Fitting a nanobody to a STAS domain

How does a binder grip a surface where greasy side chains lie among charged ones and exposed backbone? Covering the hydrophobic groups is favorable, but polar groups cut off from water need new partners. That is the problem at this site on a STAS domain-containing protein from Spongiibacteraceae. All structures and binding effects here are computed, and only experiments could confirm them.

The target sequence is: MIAGKILAADHQGTFVIKLVGDVRLTLCTTIDDYFDTMFCCTNFVGVVIDLSAVEGIDSTSLGLLAKLAIRAKRTYQLMPIVWCPNPDILRLLESMGFHQIFDIREALELTNEELDELAVKAADEASTRSKIIEAHRVLMNMNEKNRETFASLMSTLETC

The starting nanobody is: QVQLVESGGRLVQTGGSLRLSCAASGDTFSSLNMGWFRQAPGKEREFVAAINSDGAIKYYADSVAGRFTISRDNAKNTVALQMNSLKPEDTAIYYCAAGRRRFQRGTADYWGQGTQVTVSS

In silico complex, binder last:
Amino acid sequence: MIAGKILAADHQGTFVIKLVGDVRLTLCTTIDDYFDTMFCCTNFVGVVIDLSAVEGIDSTSLGLLAKLAIRAKRTYQLMPIVWCPNPDILRLLESMGFHQIFDIREALELTNEELDELAVKAADEASTRSKIIEAHRVLMNMNEKNRETFASLMSTLETC
Amino acid sequence: QVQLVESGGRLVQTGGSLRLSCAASGDTFSSLNMGWFRQAPGKEREFVAAINSDGAIKYYADSVAGRFTISRDNAKNTVALQMNSLKPEDTAIYYCAAGRRRFQRGTADYWGQGTQVTVSS
């Protein structure tokens, strides 16, 4: 299993963000900070999330992706594309309702893609915990199934 | 302020190939997403294919994936749709479209007048 990493490119305001390998909460600050940077770009016109090289993805990372989609819709009236050819990952996304907030494609054609790997940002324990809580609140607010799925975890996180 | 003119539509036989072209006038072509939509008689206009402004990202409707190829030439201000393995269901008026944003169902800033494609049995 490949250690998780994030690569990105800006194609004239259409951003491609590629997640690779085992994408875990240790990347949550890197992911969230890049999304903030992307939305501050004056030329922003779209985003493609490339999950074609993902081997595993945790609920914190999924929550941050959901946060991205909600912000893109609210601020720009845009639905991001997710490229997800892996049927196991696709089933996970659909189980959380992601087909309602993303344009999920099993096939997409990307040409001449040169991506830059994002440097992993160190974050203190409190900041990381806060992002984990926020990510799960976003998931829970999407639908009742997600609320039930994460209720016990959220109770534990908010008590500690 | 962008004008789009389609060409190349004609009658072809099932299984045949056809290349549509769209010429754009105006000086913003290289900053626009380009695409093709189609409308069969009695149906809503539907998305066919799109290509982003620098050509790196191409999207296709499921019904045409693997058969149609979109391309663009920013030096000539043209976008093309290569259509292979044509079926009678592909019969429609094909519209060139342009916009600053990626096309989401039914949205584009500029439209051409359309070119008729008819696929016979």

Numbering runs sequentially along each chain, without an antibody scheme. At the start, the binder's CDR2 loop pairs with the backbone of target E109 and T111, while its CDR3 loop lies against target L78, I81 and D103. Each trial modifies the running best, initially this design.

What happens with D54->S + R100->L + R102->Y? Computed binding goes down, and the changes are dropped. Beforehand, binder D54 hydrogen-bonds to target H11, binder R100 grazes target V45, and binder R102 forms a salt bridge with target D103. The variant cannot be placed reliably, so the loss of those polar contacts is only a possible cause.

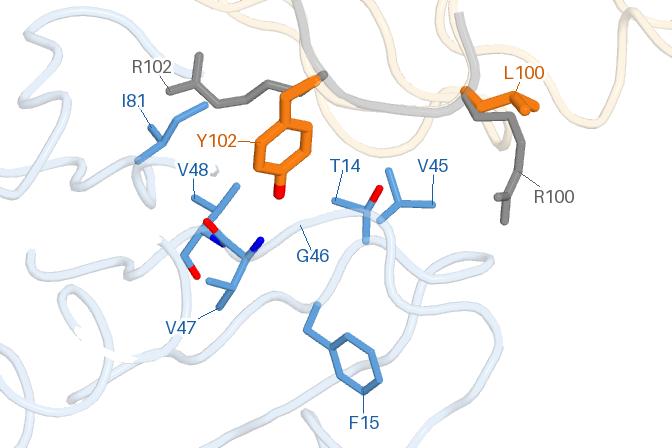
R102->Y and R100->L near target V45, G46, V47 and I81, with old side chains gray, new ones orange and target residues blue. Each close-up shows one of several predicted models, with close polar atoms joined by dashes; the text follows the consensus of the predictions, so the two can differ.

How does Q104->H fare in CDR3? The modelled interaction gets much weaker, so the starting design stays. The glutamine rests on target L78 and hydrogen-bonds to the backbone of target Q77 and M79. A rigid ring may be unable to reproduce those bonds here, though there is no dependable structure to check.

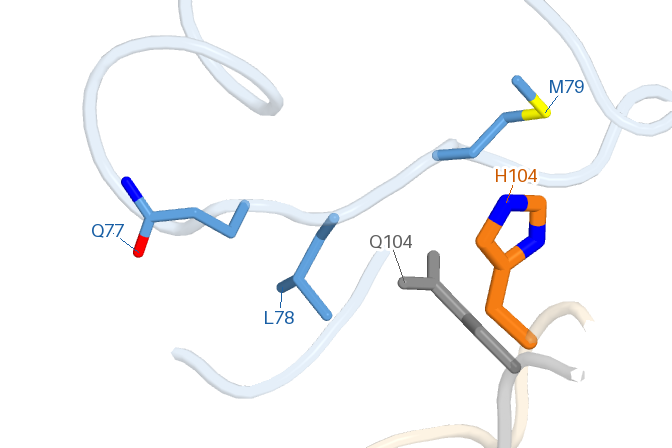
Q104->H beside target Q77, L78 and M79.

What about R102->Q? Computed binding goes up sharply, making this the running best. Arginine pairs with target D103 but also sits near the positive target R105. Glutamine gives up the salt bridge, keeps contact with target I81, and settles against target G46, bonding to the backbone of target V45 and V47. A shorter, neutral side chain probably fits this strand better while avoiding repulsion.

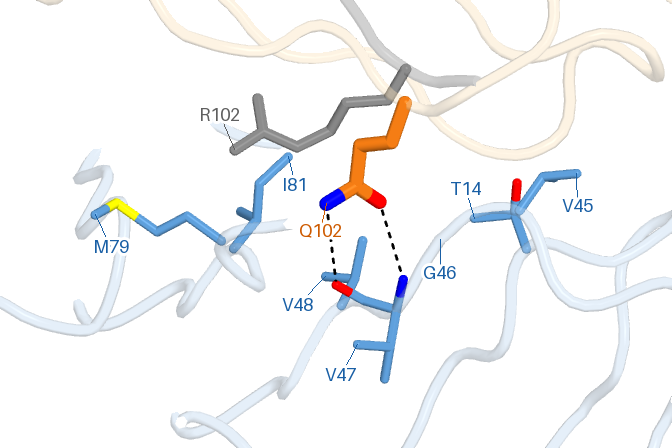
R102->Q among target V45, G46, V47, M79 and I81.

Where does N33->S + F103->L + Q104->H lead? The modelled interaction gets stronger, and all three are carried forward. Binder position 33, in CDR1, loses a faint contact with target T14, and binder L103 brushes target I81. Binder H104 lies against target M79 and D103, while binder Q102 picks up the contacts with target L78 and the M79 backbone that position 104 gives up. No single change can take the credit, but the cost of histidine at 104 seems to depend on its neighbors.

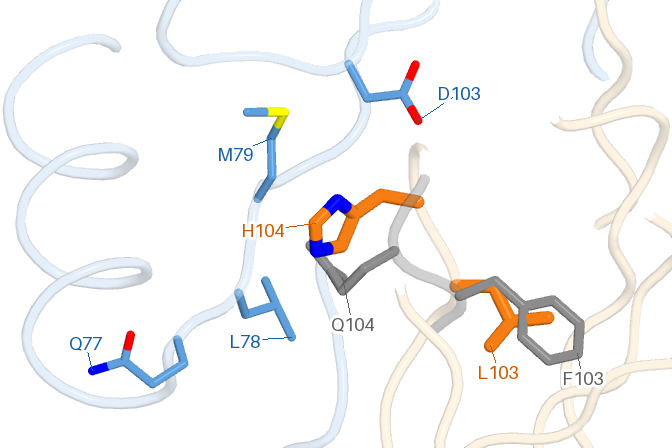
Q104->H and F103->L near target L78, M79 and D103.

What does S31->T + Q102->L do? Computed binding is about level, and the pair is not kept. Binder position 31 has no lasting target contact either way. Leucine at 102 retains the main-chain bond to target V45 and packs against target T14 and G46, but loses the bonds to target V47 and M79. New contacts, including those of binder R105 with target D103, may compensate.

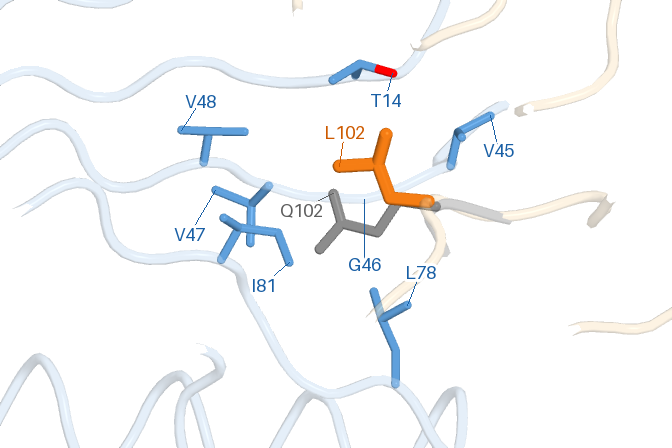
Q102->L with target T14, V45, G46 and V47.

How does CDR2 respond to G55->L? The modelled interaction gets weaker, so glycine stays. Both residues only skim target T111, and the variant even gains contacts elsewhere, so the contacts do not explain the result. The loop may need a backbone shape that glycine adopts more easily.

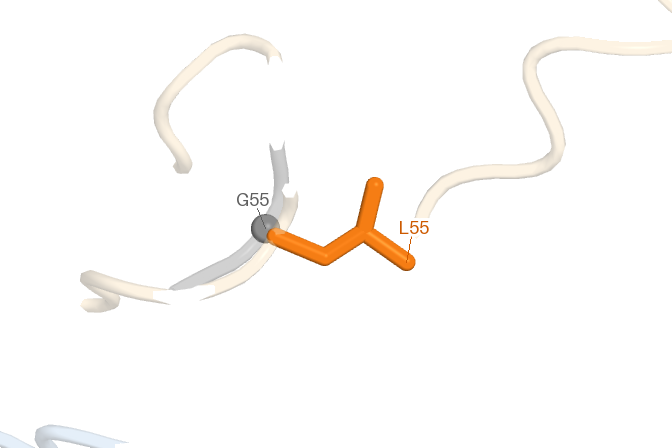
G55->L, with no target residue close enough to draw.

What follows from Y59->N + R100->Y? Computed binding goes down, and neither is adopted. Binder Y59 covers the hydrophobic target I81 and L108. Asparagine keeps the L108 contact and hydrogen-bonds to target R105 but leaves I81, and binder Y60 loses its backbone bond to target A107. Since binder position 100 remains peripheral, losing the ring at 59 is the likelier cause.

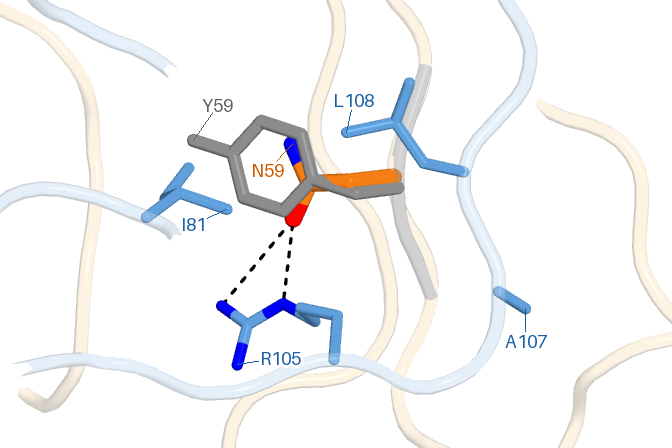
Y59->N near target I81, R105, A107 and L108.

And if the change is Q102->Y? The modelled interaction gets far weaker, and glutamine remains. Tyrosine keeps the glutamine's contacts and adds a bond to the backbone of target I81, but binder R105 loses its bonds to the backbone of target H99 and F102. The large ring may fit only by displacing another part of CDR3, a reason to inspect the whole loop after any change.

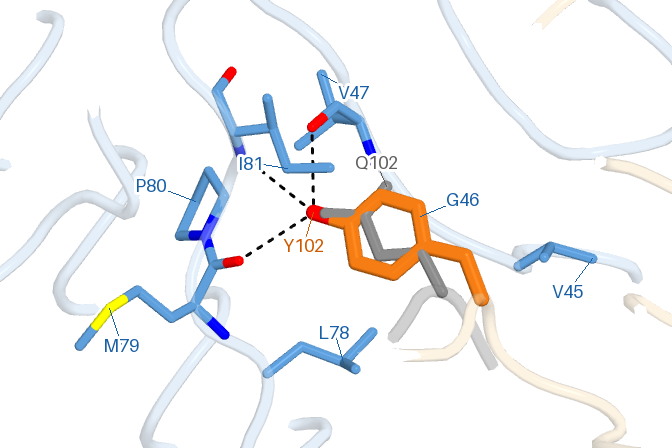
Q102->Y among target V45, V47, L78, M79 and I81.

What comes of K58->R + Q102->H? Computed binding goes up, and both join the running best. Binder R58 keeps the lysine's backbone pairing with target E109, adding a salt bridge to it and a hydrogen bond to target T111. Binder H102 preserves the glutamine's hydrogen bonds and extends its packing to target V47 and P80, while binder R105 holds its bonds. Either change, or both, could account for the gain.

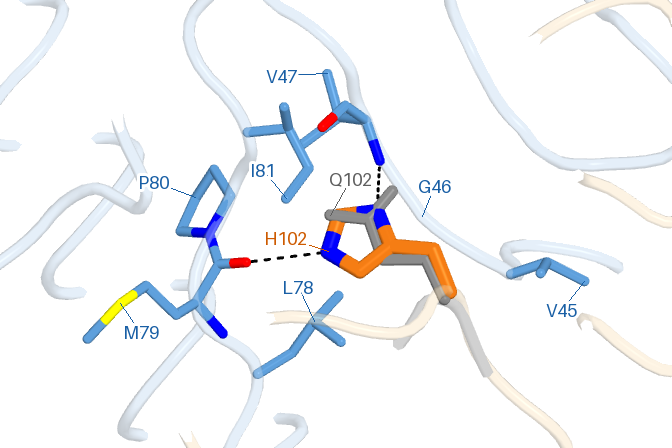
Q102->H among target V45, V47, M79, P80 and I81.

What if H104->Q restores the original residue? The modelled interaction is essentially unchanged, and histidine stays. Glutamine hydrogen-bonds to target D103 and the M79 backbone, where histidine simply packs, but binder R105 loses contacts with target M79 and H99. These effects may cancel, in contrast to the strong preference for glutamine in the starting loop.

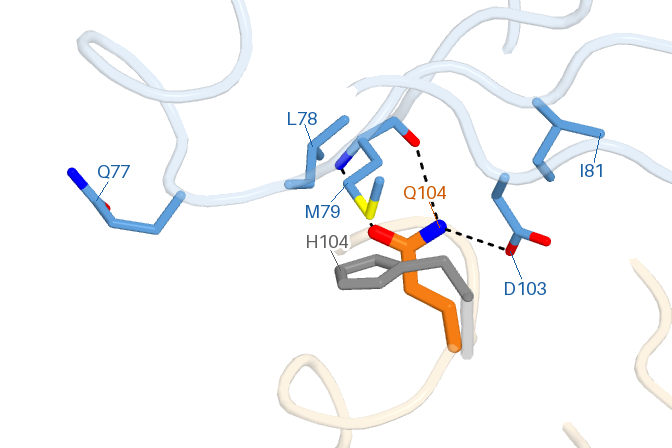
H104->Q beside target L78, M79 and D103.

How does S30->H play out in CDR1? Computed binding holds roughly steady, and serine is retained. Either residue makes only glancing contact with target Q12, which suggests little to gain or lose from this swap.

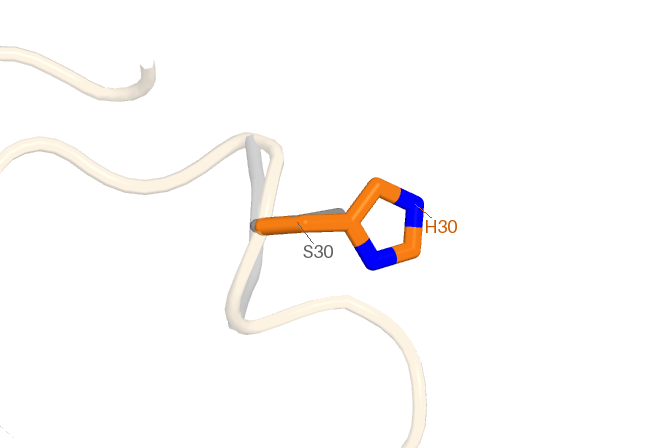
S30->H, with no target residue within drawing range.

What is the effect of S30->L + Y59->H + R100->W? Computed binding goes down steeply, and the set is discarded. Binder S30 and R100 sit at the fringe, whereas binder Y59 lies against target I81, R105 and L108. A smaller, more polar ring may serve that patch poorly, but the variant has no trustworthy placement and the other changes could contribute.

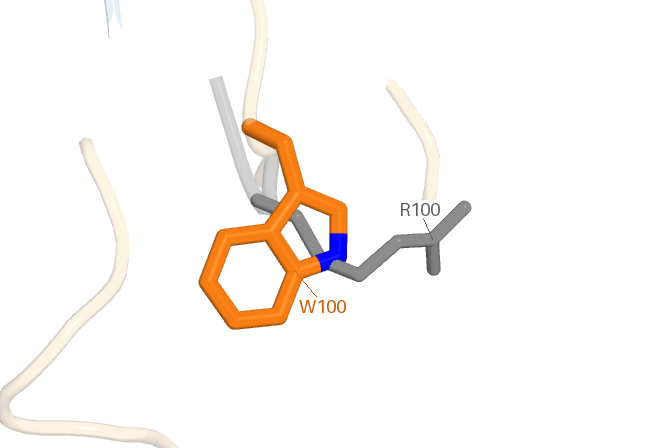
R100->W laid onto the earlier design's pose, with no target residue close enough to draw.

What about S33->N + R105->Y? The modelled interaction gets weaker, leaving the running best in place. Binder position 33 stays marginal. Binder R105 packs against target M79 and D103 and bonds to the backbone of target H99 and F102, whereas tyrosine only brushes the surface. Arginine's ability to donate several hydrogen bonds to backbone carbonyls is probably what is missed.

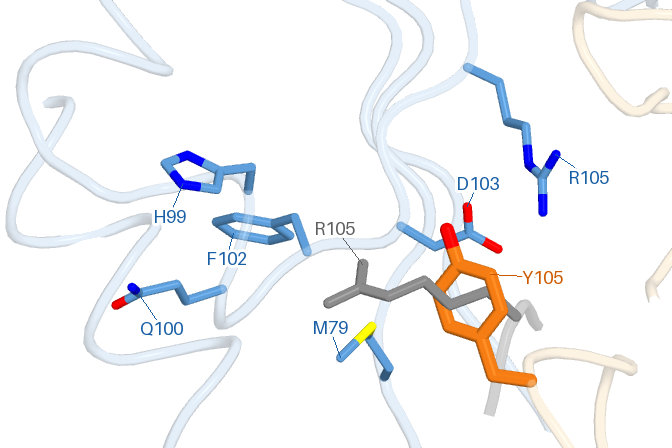
R105->Y near target M79, H99, F102 and D103.

How does S30->R + D54->Y + L103->G turn out? The modelled interaction gets much weaker, and none is kept. In the running best, binder D54 rests on target Q12, while binder S30 and L103 hardly reach the target. Crowding in CDR2 or a looser CDR3 is conceivable, but with no reliable complex the cause stays open.

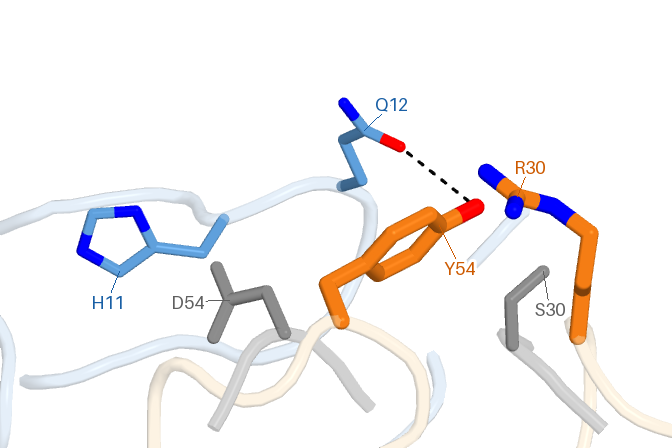
D54->Y and S30->R near target H11 and Q12.

What happens with N52->Q + Y59->E? Computed binding goes far down, and both are set aside. Binder N52 only lightly meets target H11 and T14. Glutamate at binder position 59 would replace a ring with a charge beside target I81 and L108, which is plausibly costly, although no convincing bound structure emerges to show it.

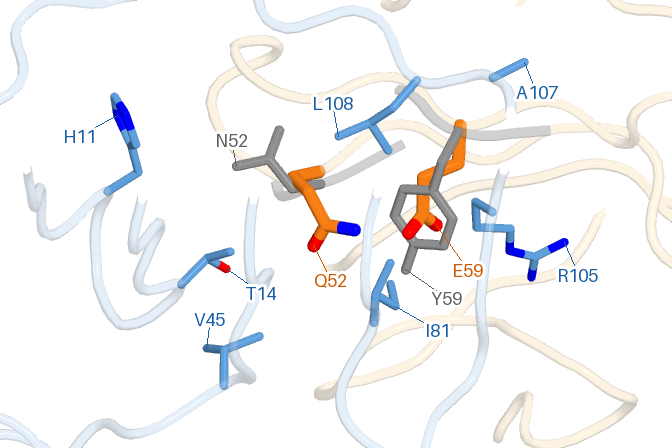
Y59->E and N52->Q with target H11, T14, I81, R105 and L108.

The overall best carries N33->S + K58->R + R102->H + F103->L + Q104->H. Its interface is confidently predicted, and its modelled interaction is much stronger than the starting design's.

Its sequence is: QVQLVESGGRLVQTGGSLRLSCAASGDTFSSLSMGWFRQAPGKEREFVAAINSDGAIRYYADSVAGRFTISRDNAKNTVALQMNSLKPEDTAIYYCAAGRRHLHRGTADYWGQGTQVTVSS

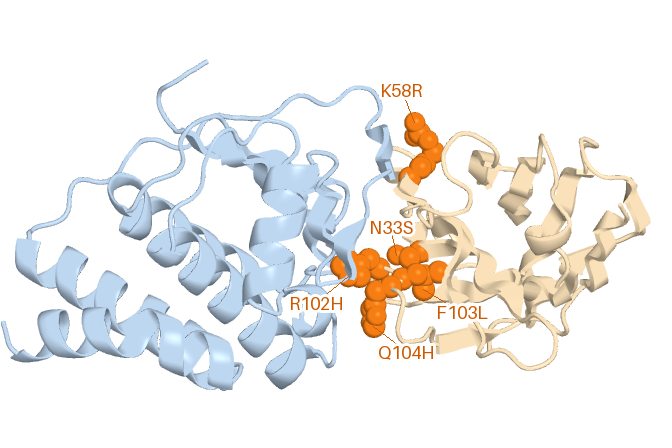
The whole final complex, with the target pale blue, the binder pale orange and side chains that differ from the start as orange spheres.

For this target, the predictions favor a binder that satisfies exposed backbone while covering the hydrophobic side chains beside it. Around CDR2, binder A56, R58 and Y60 pair with the backbone of target T111, E109 and A107, and the arginine adds a salt bridge. Binder I57 supplies a hydrophobic side chain for target V16, L108 and L110, and binder Y59 a ring for target I81 and L108. Every trial replacing that tyrosine lowers computed binding, though none changes it alone.

In CDR3, the predictions favor a medium-sized, largely neutral residue such as histidine or glutamine at binder position 102, against target V45 to V47. They also favor arginine at binder position 105, reaching the backbone of target H99 and F102, while binder position 104 accepts histidine or glutamine in the final loop. They argue against arginine or tyrosine at 102, leucine in place of binder G55 and, less certainly, smaller polar or charged replacements for binder Y59.